User: The target is a type II toxin-antitoxin system RelE/ParE family toxin from bacteria.

Target sequence: MKPLRFVGSSLDDLRSMPATVRHALGIELMTVQYGGEPRDFKPMKAVGADAYEIRYRDIHGAFRVIYVARLADAVYVLHAFQKKTQKTPKSDIDLAARRYKSIGE

Starting nanobody, numbered sequentially: QVKLEESGGGLVQAGRSLRLSCAASEHLDDSYALGWFRQAPGKERESVAVIIELFGLTSYADSVKGRFTISRDNAKKTLYLQMNSLKPEDTAVYYCAARDSEAGGFDSWGQGTQVTVSS

Here is the predicted structure of the unmutated complex.
Amino acid sequence: MKPLRFVGSSLDDLRSMPATVRHALGIELMTVQYGGEPRDFKPMKAVGADAYEIRYRDIHGAFRVIYVARLADAVYVLHAFQKKTQKTPKSDIDLAARRYKSIGE
Amino acid sequence: QVKLEESGGGLVQAGRSLRLSCAASEHLDDSYALGWFRQAPGKERESVAVIIELFGLTSYADSVKGRFTISRDNAKKTLYLQMNSLKPEDTAVYYCAARDSEAGGFDSWGQGTQVTVSS
């Protein structure tokens, strides 16, 4: 099972979410750590090659986790946020893309 | 870095119970993950039970599921392992550990406490 690594403020951003949301996202991230697929996810080509977005929704709203799992050493959590609009805002995409680039440095 | 010290180990008959305690120098609820690990003679250290505080998840090794329970008391700064229905194969040195680092593994470890289960 690969460890999780948190880039930038992504750990603190997850800590700010409701406990039930953190629990649900944690189950999905654990699935990725074992090499499986989350229940609801999509490619995020604008962020980088092999970047994906976990999608989760409950009574608190819509939540997203952008991650990379292709690296052998870890699953990298690039960005976690609550989606306030139907489209992922460009600012969240750009932040995740910057963090994606930083894991190669 | 949190300092950890295990206690409660000893010799116990198979089928009986034992409760391990791990005293911490700092509050445990600030850690990303807390865990109990064990190492039997001639074997690698293995995960026994882990609490992932961030996600409110608990995981157990298959060999201990239904028999062992990890818990904590933040007021006492103590992590516990309740070990029921002990078997001779549970004989090992037991370590508590904490992970505060974003960068992967457990980085704070106790010195260990011996658990010996006799038939």
């Amino acid at each position: 099972m690969k460890p999780l690594r948190f880039v930038g403020s992504s750990l603190d951003d997850l800590r700010s979410m409701p406990a039930t949301v953190r629990h649900a996202l944690g189950i999905e991230l654990m699935t990725v750590q074992y090499g499986g697929e989350p229940r609801d996810f999509k490619p995020m080509k604008a962020v980088g090659a092999d970047a994906y977005e976990i999608r989760y929704r409950d009574i608190h709203g819509a939540f997203r986790v952008i991650y990379v799992a292709r690296l052998a050493d870890a699953v990298y959590v690039l960005h976690a946020f609550q989606k306030k609009t139907q489209k992922t805002p460009k600012s969240d995409i750009d932040l995740a893309a910057r963090r994606y680039k930083s894991i190669g440095e | 870095q949190v300092k950890l010290e295990e206690s409660g180990g000893g010799l116990v008959q198979a089928g009986r119970s034992l409760r391990l305690s791990c005293a911490a120098s700092e509050h445990l609820d600030d850690s990303y993950a807390l865990g109990w690990f064990r190492q039997a003679p001639g074997k690698e250290r293995e995960s026994v039970a882990v609490i992932i505080e961030l996600f409110g998840l608990t995981s157990y090794a298959d060999s201990v599921k239904g028999r062992f329970t990890i818990s904590r008391d933040n007021a006492k700064k103590t992590l516990y392992l309740q070990m029921n229905s002990l078997k001779p194969e549970d004989t090992a040195v037991y370590y508590c550990a904490a992970r505060d680092s974003e960068a992967g593994g457990f980085d704070s470890w106790g010195q260990g406490t011996q658990v010996t289960v006799s038939s």

Expert: All structures and outcomes here are computed predictions about the binding interface, not measurements.

User: What does G104Y do in the binder's CDR3, where Gly104 grazes target Pro3 and Arg5?

Expert: It outperforms the start in silico and is kept. Tyr104 packs against Pro3 and hydrogen-bonds to the target's Asp73 backbone. The pose also shifts: binder Asp29 and Asp30 form salt bridges with target Arg15, while some packing on target Phe6 and Leu14 disappears. The gain may therefore extend beyond the tyrosine.

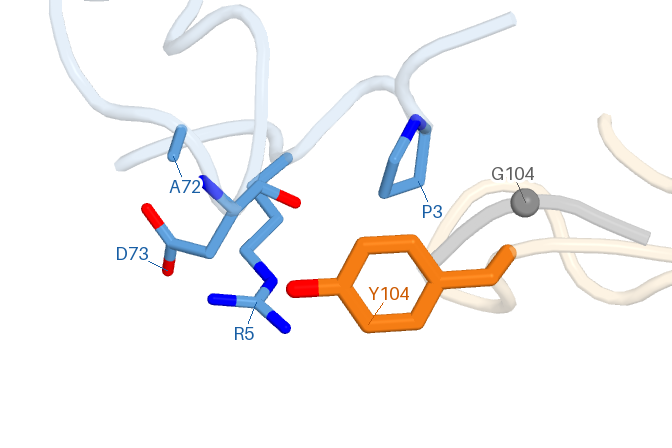
G104Y near target Pro3, Arg5 and Asp73, with the old side chain gray, the new orange and target residues blue. Each close-up shows one of several predicted models, with close polar atoms joined by dashes; only those that persist from model to model count as bonds in the text.

User: What about Y104L, replacing that tyrosine on Pro3 and Asp73?

Expert: A weaker binder is expected. Leucine still meets Pro3 but cannot make the hydrogen bond, which may matter for a large residue here.

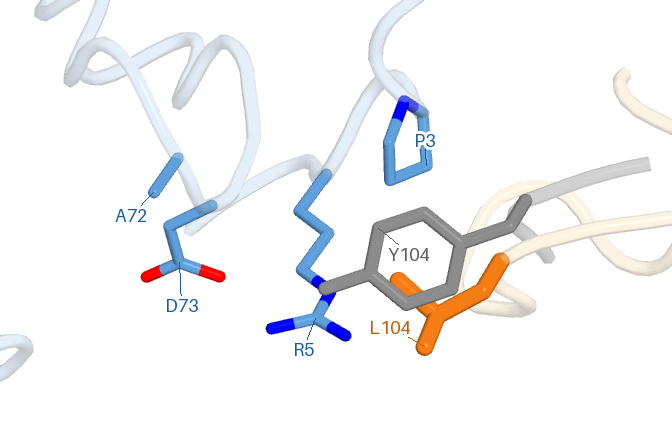
Y104L near target Pro3 and Asp73.

User: In CDR2, Phe55 rests on target Leu4, Gly26 and Leu29, and its backbone bonds to His23. How does F55L fare?

Expert: It underperforms badly in silico, with no reliable pose. Glycine leaves room on the target's helix, which a broad ring probably fills better than leucine.

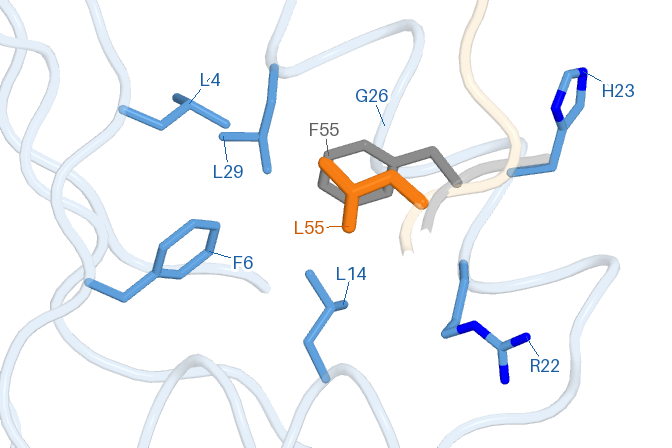
F55L near target Leu4, Gly26 and Leu29.

User: And L54V with E102H? Binder Leu54 contacts target Leu11 and Arg15, with a backbone bond to Arg22, while Glu102 lies against target Arg5.

Expert: This variant is expected to bind far more weakly, and its placement is uncertain. Valine has less reach and histidine removes a negative charge beside arginine, but their effects cannot be separated.

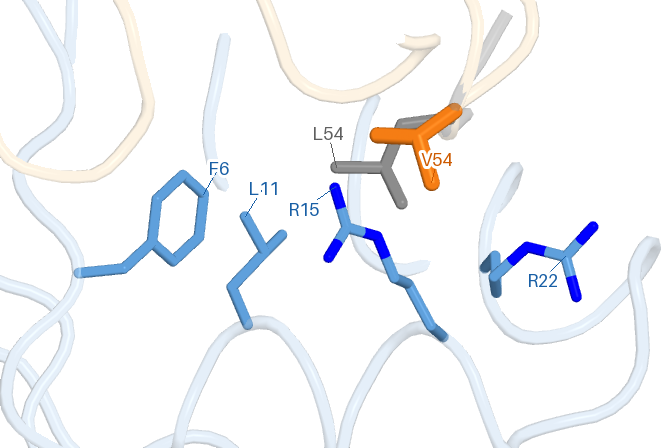
L54V near target Leu11, Arg15 and Arg22.

User: Binder Leu57 sits against target His23 and Gly26. What happens with L57Q?

Expert: In silico it underperforms sharply, yielding no dependable pose. A polar amide is probably a poor substitute for leucine on this helix face.

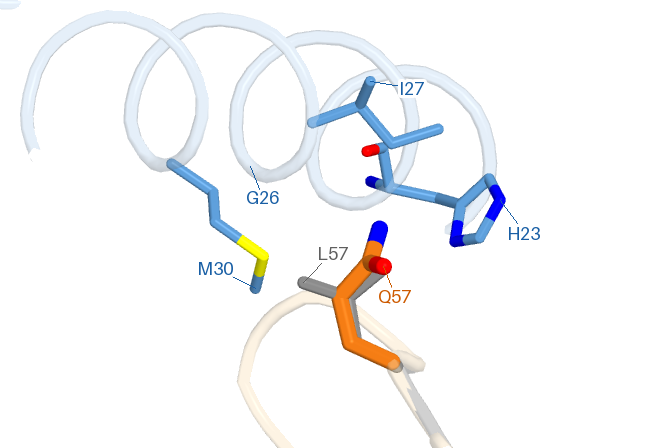
L57Q overlaid on the earlier pose, near target His23, Gly26 and Ile27.

User: What of S101N? Binder Ser101 pairs backbone to backbone with target Leu4.

Expert: Much weaker binding is expected, and the complex is not convincingly modelled. A larger polar group may sit poorly beside the target's hydrophobic Leu4 and Phe6.

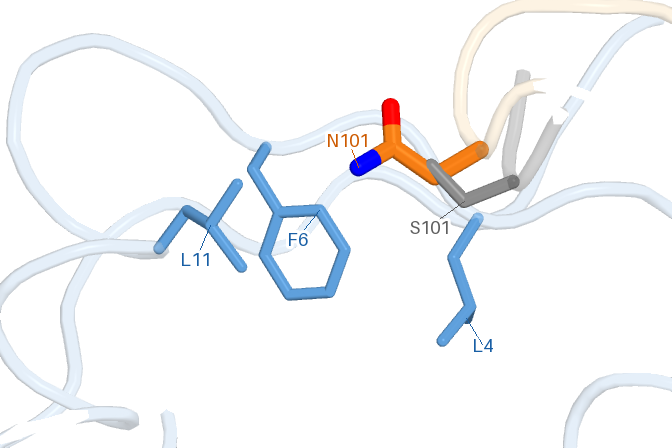
S101N near target Leu4 and Phe6.

User: Binder Gly56 makes a backbone hydrogen bond to target His23. How does G56T compare?

Expert: It outperforms the best design so far in silico, so it joins G104Y. Threonine keeps that bond, packs against target Ala19 and hydrogen-bonds to its backbone, which plausibly explains the gain.

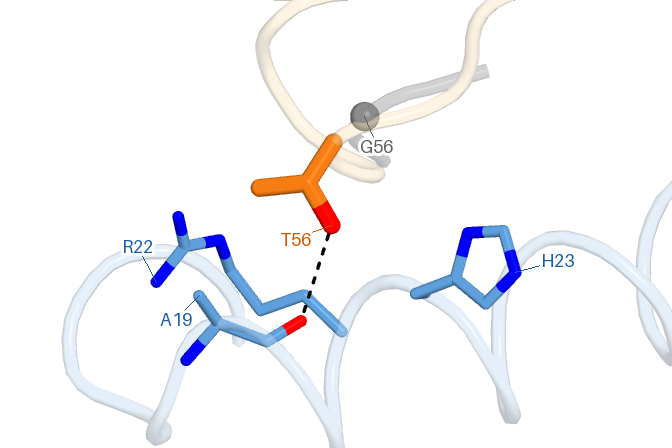
G56T near target Ala19, Arg22 and His23.

User: And A103V, where the binder's alanine just brushes target Pro3?

Expert: The variant underperforms in silico. Valine touches Pro3 just as lightly, so the contacts offer no explanation.

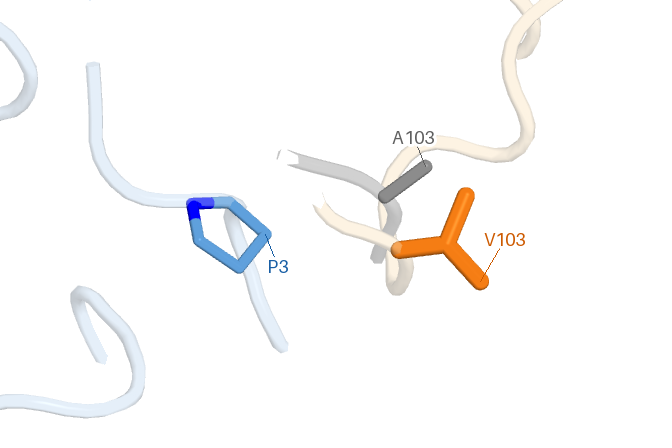
A103V near target Pro3.

User: In CDR1, Ser31 makes only glancing contact with target Leu11. What does S31F do?

Expert: It is expected to be a far weaker binder. The ring finds no lasting partner, the pose moves, and binder Asp29 and Asp30 lose their salt bridges to Arg15. New packing elsewhere apparently cannot compensate.

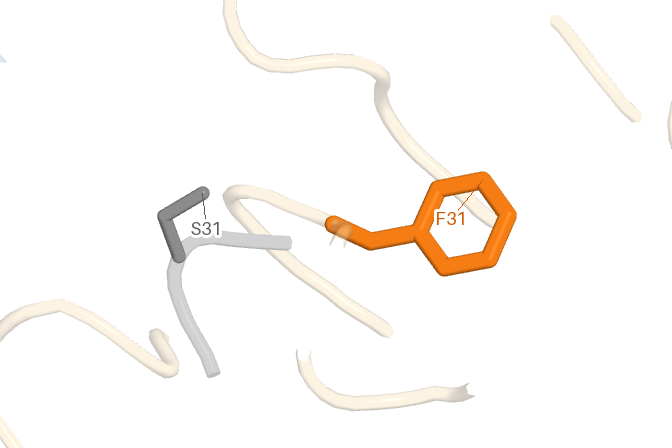
S31F with the old binder overlaid on the new pose and no target residue close enough to draw.

User: How about L54F, replacing the binder leucine against target Leu11 and Arg15?

Expert: It underperforms heavily in silico, with no trustworthy pose. Together with the valine variant, this suggests a site suited to leucine's size and shape.

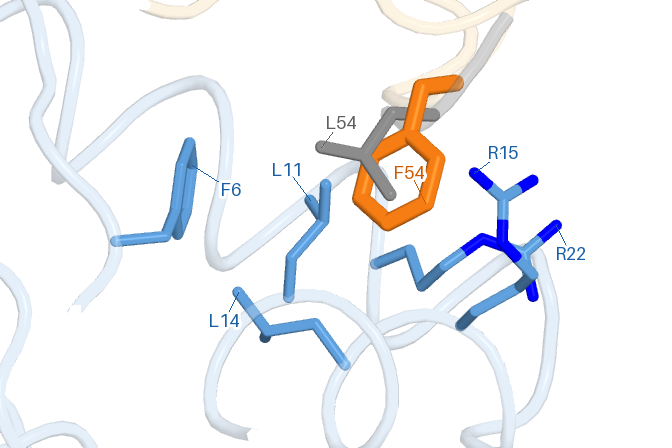
L54F near target Leu11, Leu14 and Arg15.

User: What about S101I with Y104S? Ser101 has its backbone bond to target Leu4, and Tyr104 now lies along target Met1, Lys2 and Pro3.

Expert: The pair is expected to make a stronger binder, and both carry forward. Ile101 packs against Leu4 and Phe6, while Ser104 only skims Met1 and Pro3, and binder Phe55 loses contact with Leu4 and Leu29. Hydrophobic packing by isoleucine is a plausible cause, though neither mutation is tested alone.

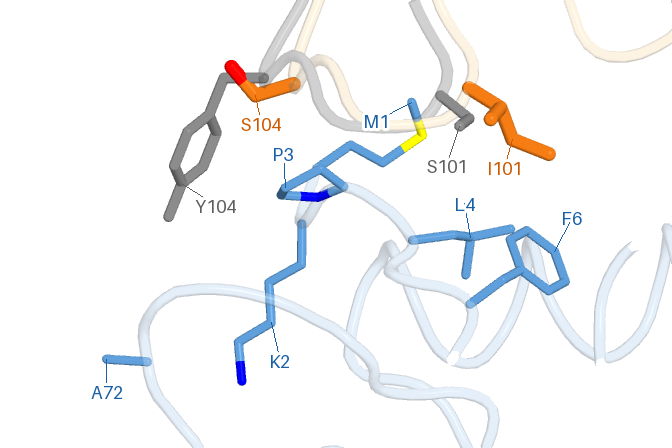
S101I and Y104S near target Met1, Pro3, Leu4 and Phe6.

User: And I52L with A103G? Binder Ile52 has no consistent target contact, and Ala103 grazes Pro3.

Expert: It performs about the same in silico and is not adopted. Both positions remain peripheral, and added packing on target Leu4 and Ile27 by other residues brings no clear benefit.

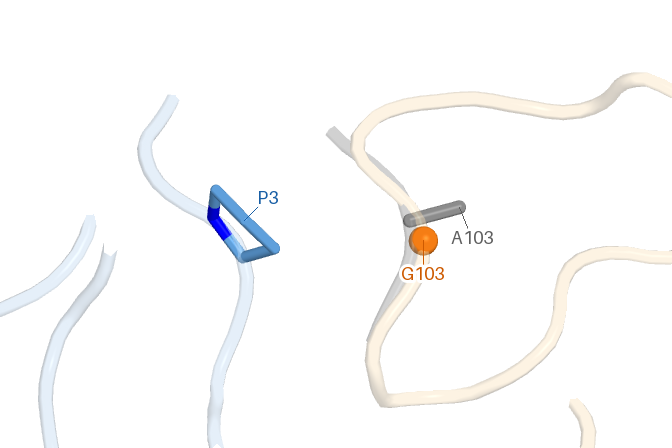
A103G near target Pro3.

User: Binder Ile101 packs on target Leu4 and Phe6. What does I101D do?

Expert: Expected binding is much weaker. Aspartate touches Phe6 and bonds to Leu4 through the backbone, but binder Glu102 loses its packing on Arg5. Placing a charge against hydrophobic side chains is probably costly.

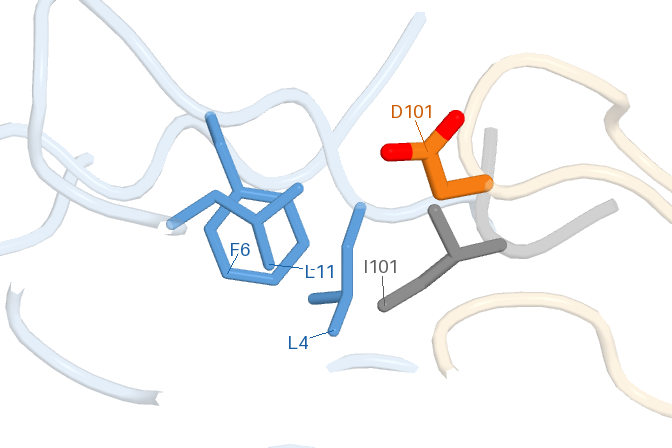
I101D near target Leu4 and Phe6.

User: What about reverting with T56G? Thr56 packs on target Ala19 and hydrogen-bonds with Ala19, Arg22 and His23.

Expert: Performance in silico is essentially unchanged, and threonine stays. Glycine keeps only the His23 bond, while binder Leu57 gains contact with target Ile27. Threonine's extra contacts seem dispensable in this background.

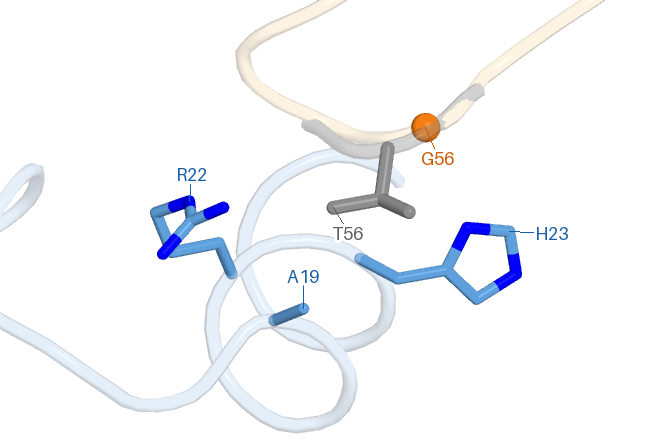
T56G near target Ala19, Arg22 and His23.

User: Binder Ser104 lightly touches target Met1 and Pro3. How does S104F fare?

Expert: It underperforms by a wide margin in silico, despite packing on Pro3 and Asp73. Unlike tyrosine, it puts bulk beside Asp73 without a hydroxyl to bond there, a possible drawback shared with leucine.

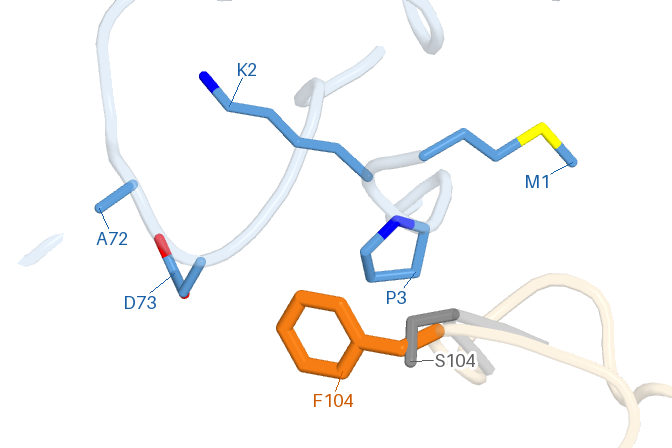
S104F near target Pro3 and Asp73.

User: And D30G with F55E? Binder Asp30 forms a salt bridge with target Arg15, while Phe55 covers Gly26 and bonds to His23 through its backbone.

Expert: A far weaker binder is expected, with no credible pose. Removing a salt bridge and placing a charge on a hydrophobic patch could each be responsible.

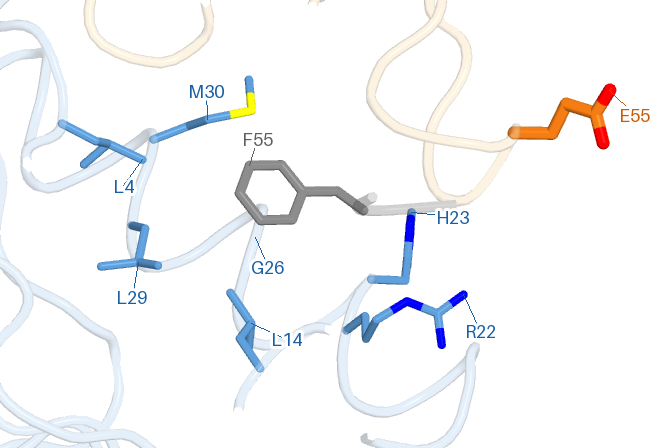
F55E overlaid on the earlier pose, near target Leu4, Gly26 and Leu29.

User: What about T56G, D100N, A103V and F106Y together? Thr56 contacts target Ala19, Arg22 and His23, Ala103 grazes Pro3, and binder Asp100 and Phe106 have no stable target partners.

Expert: The combination outperforms the best design so far in silico and is kept. Gly56 retains only the His23 bond, Val103 still grazes Pro3, and Asn100 and Tyr106 stay off the target. Binder Phe55 regains Leu4 and Leu29, and Leu57 gains Gly26, although Ile101 loses packing on Leu4. The benefit may be indirect, and no single mutation can claim it: alone, T56G is neutral and A103V hurts an earlier design.

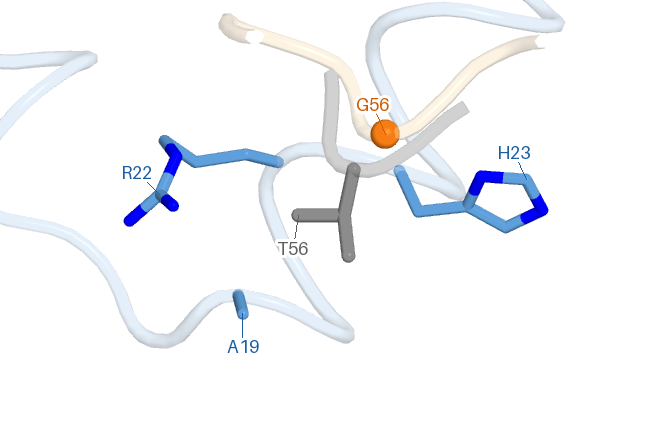
T56G near target Ala19, Arg22 and His23.

User: Which design is best overall?

Expert: That last variant, which far outperforms the start in silico and has a confidently predicted interface. It carries D100N, S101I, A103V, G104S and F106Y.

Final sequence: QVKLEESGGGLVQAGRSLRLSCAASEHLDDSYALGWFRQAPGKERESVAVIIELFGLTSYADSVKGRFTISRDNAKKTLYLQMNSLKPEDTAVYYCAARNIEVSGYDSWGQGTQVTVSS

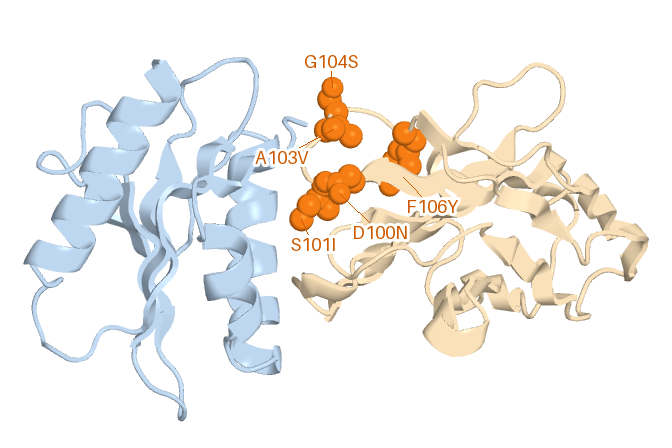
The final complex, with the target pale blue, the binder pale orange and side chains that differ from the start as orange spheres.

User: What does this target want from a binder?

Expert: The predictions favor a hydrophobic CDR2 against the target's helices: Leu54 on Leu11 and Arg15, aromatic Phe55 among Leu4, Leu14, Gly26 and Leu29, and Leu57 on His23, Gly26 and Ile27. Backbone bonds to Arg22 and His23 support this loop, and binder position 56 accepts glycine or threonine.

In CDR1, they favor acidic Asp29 and Asp30 facing target Arg15. In CDR3, hydrophobic Ile101 packs on target Phe6 and pairs with the Leu4 backbone, while Glu102 engages target Arg5 and Phe6. Beside target Pro3, binder position 104 does best with serine or tyrosine, depending on the background.

They disfavor resizing binder Leu54 or Phe55, glutamine at 57, asparagine or aspartate at 101, a bulky ring at 31, and large, purely hydrophobic side chains at 104.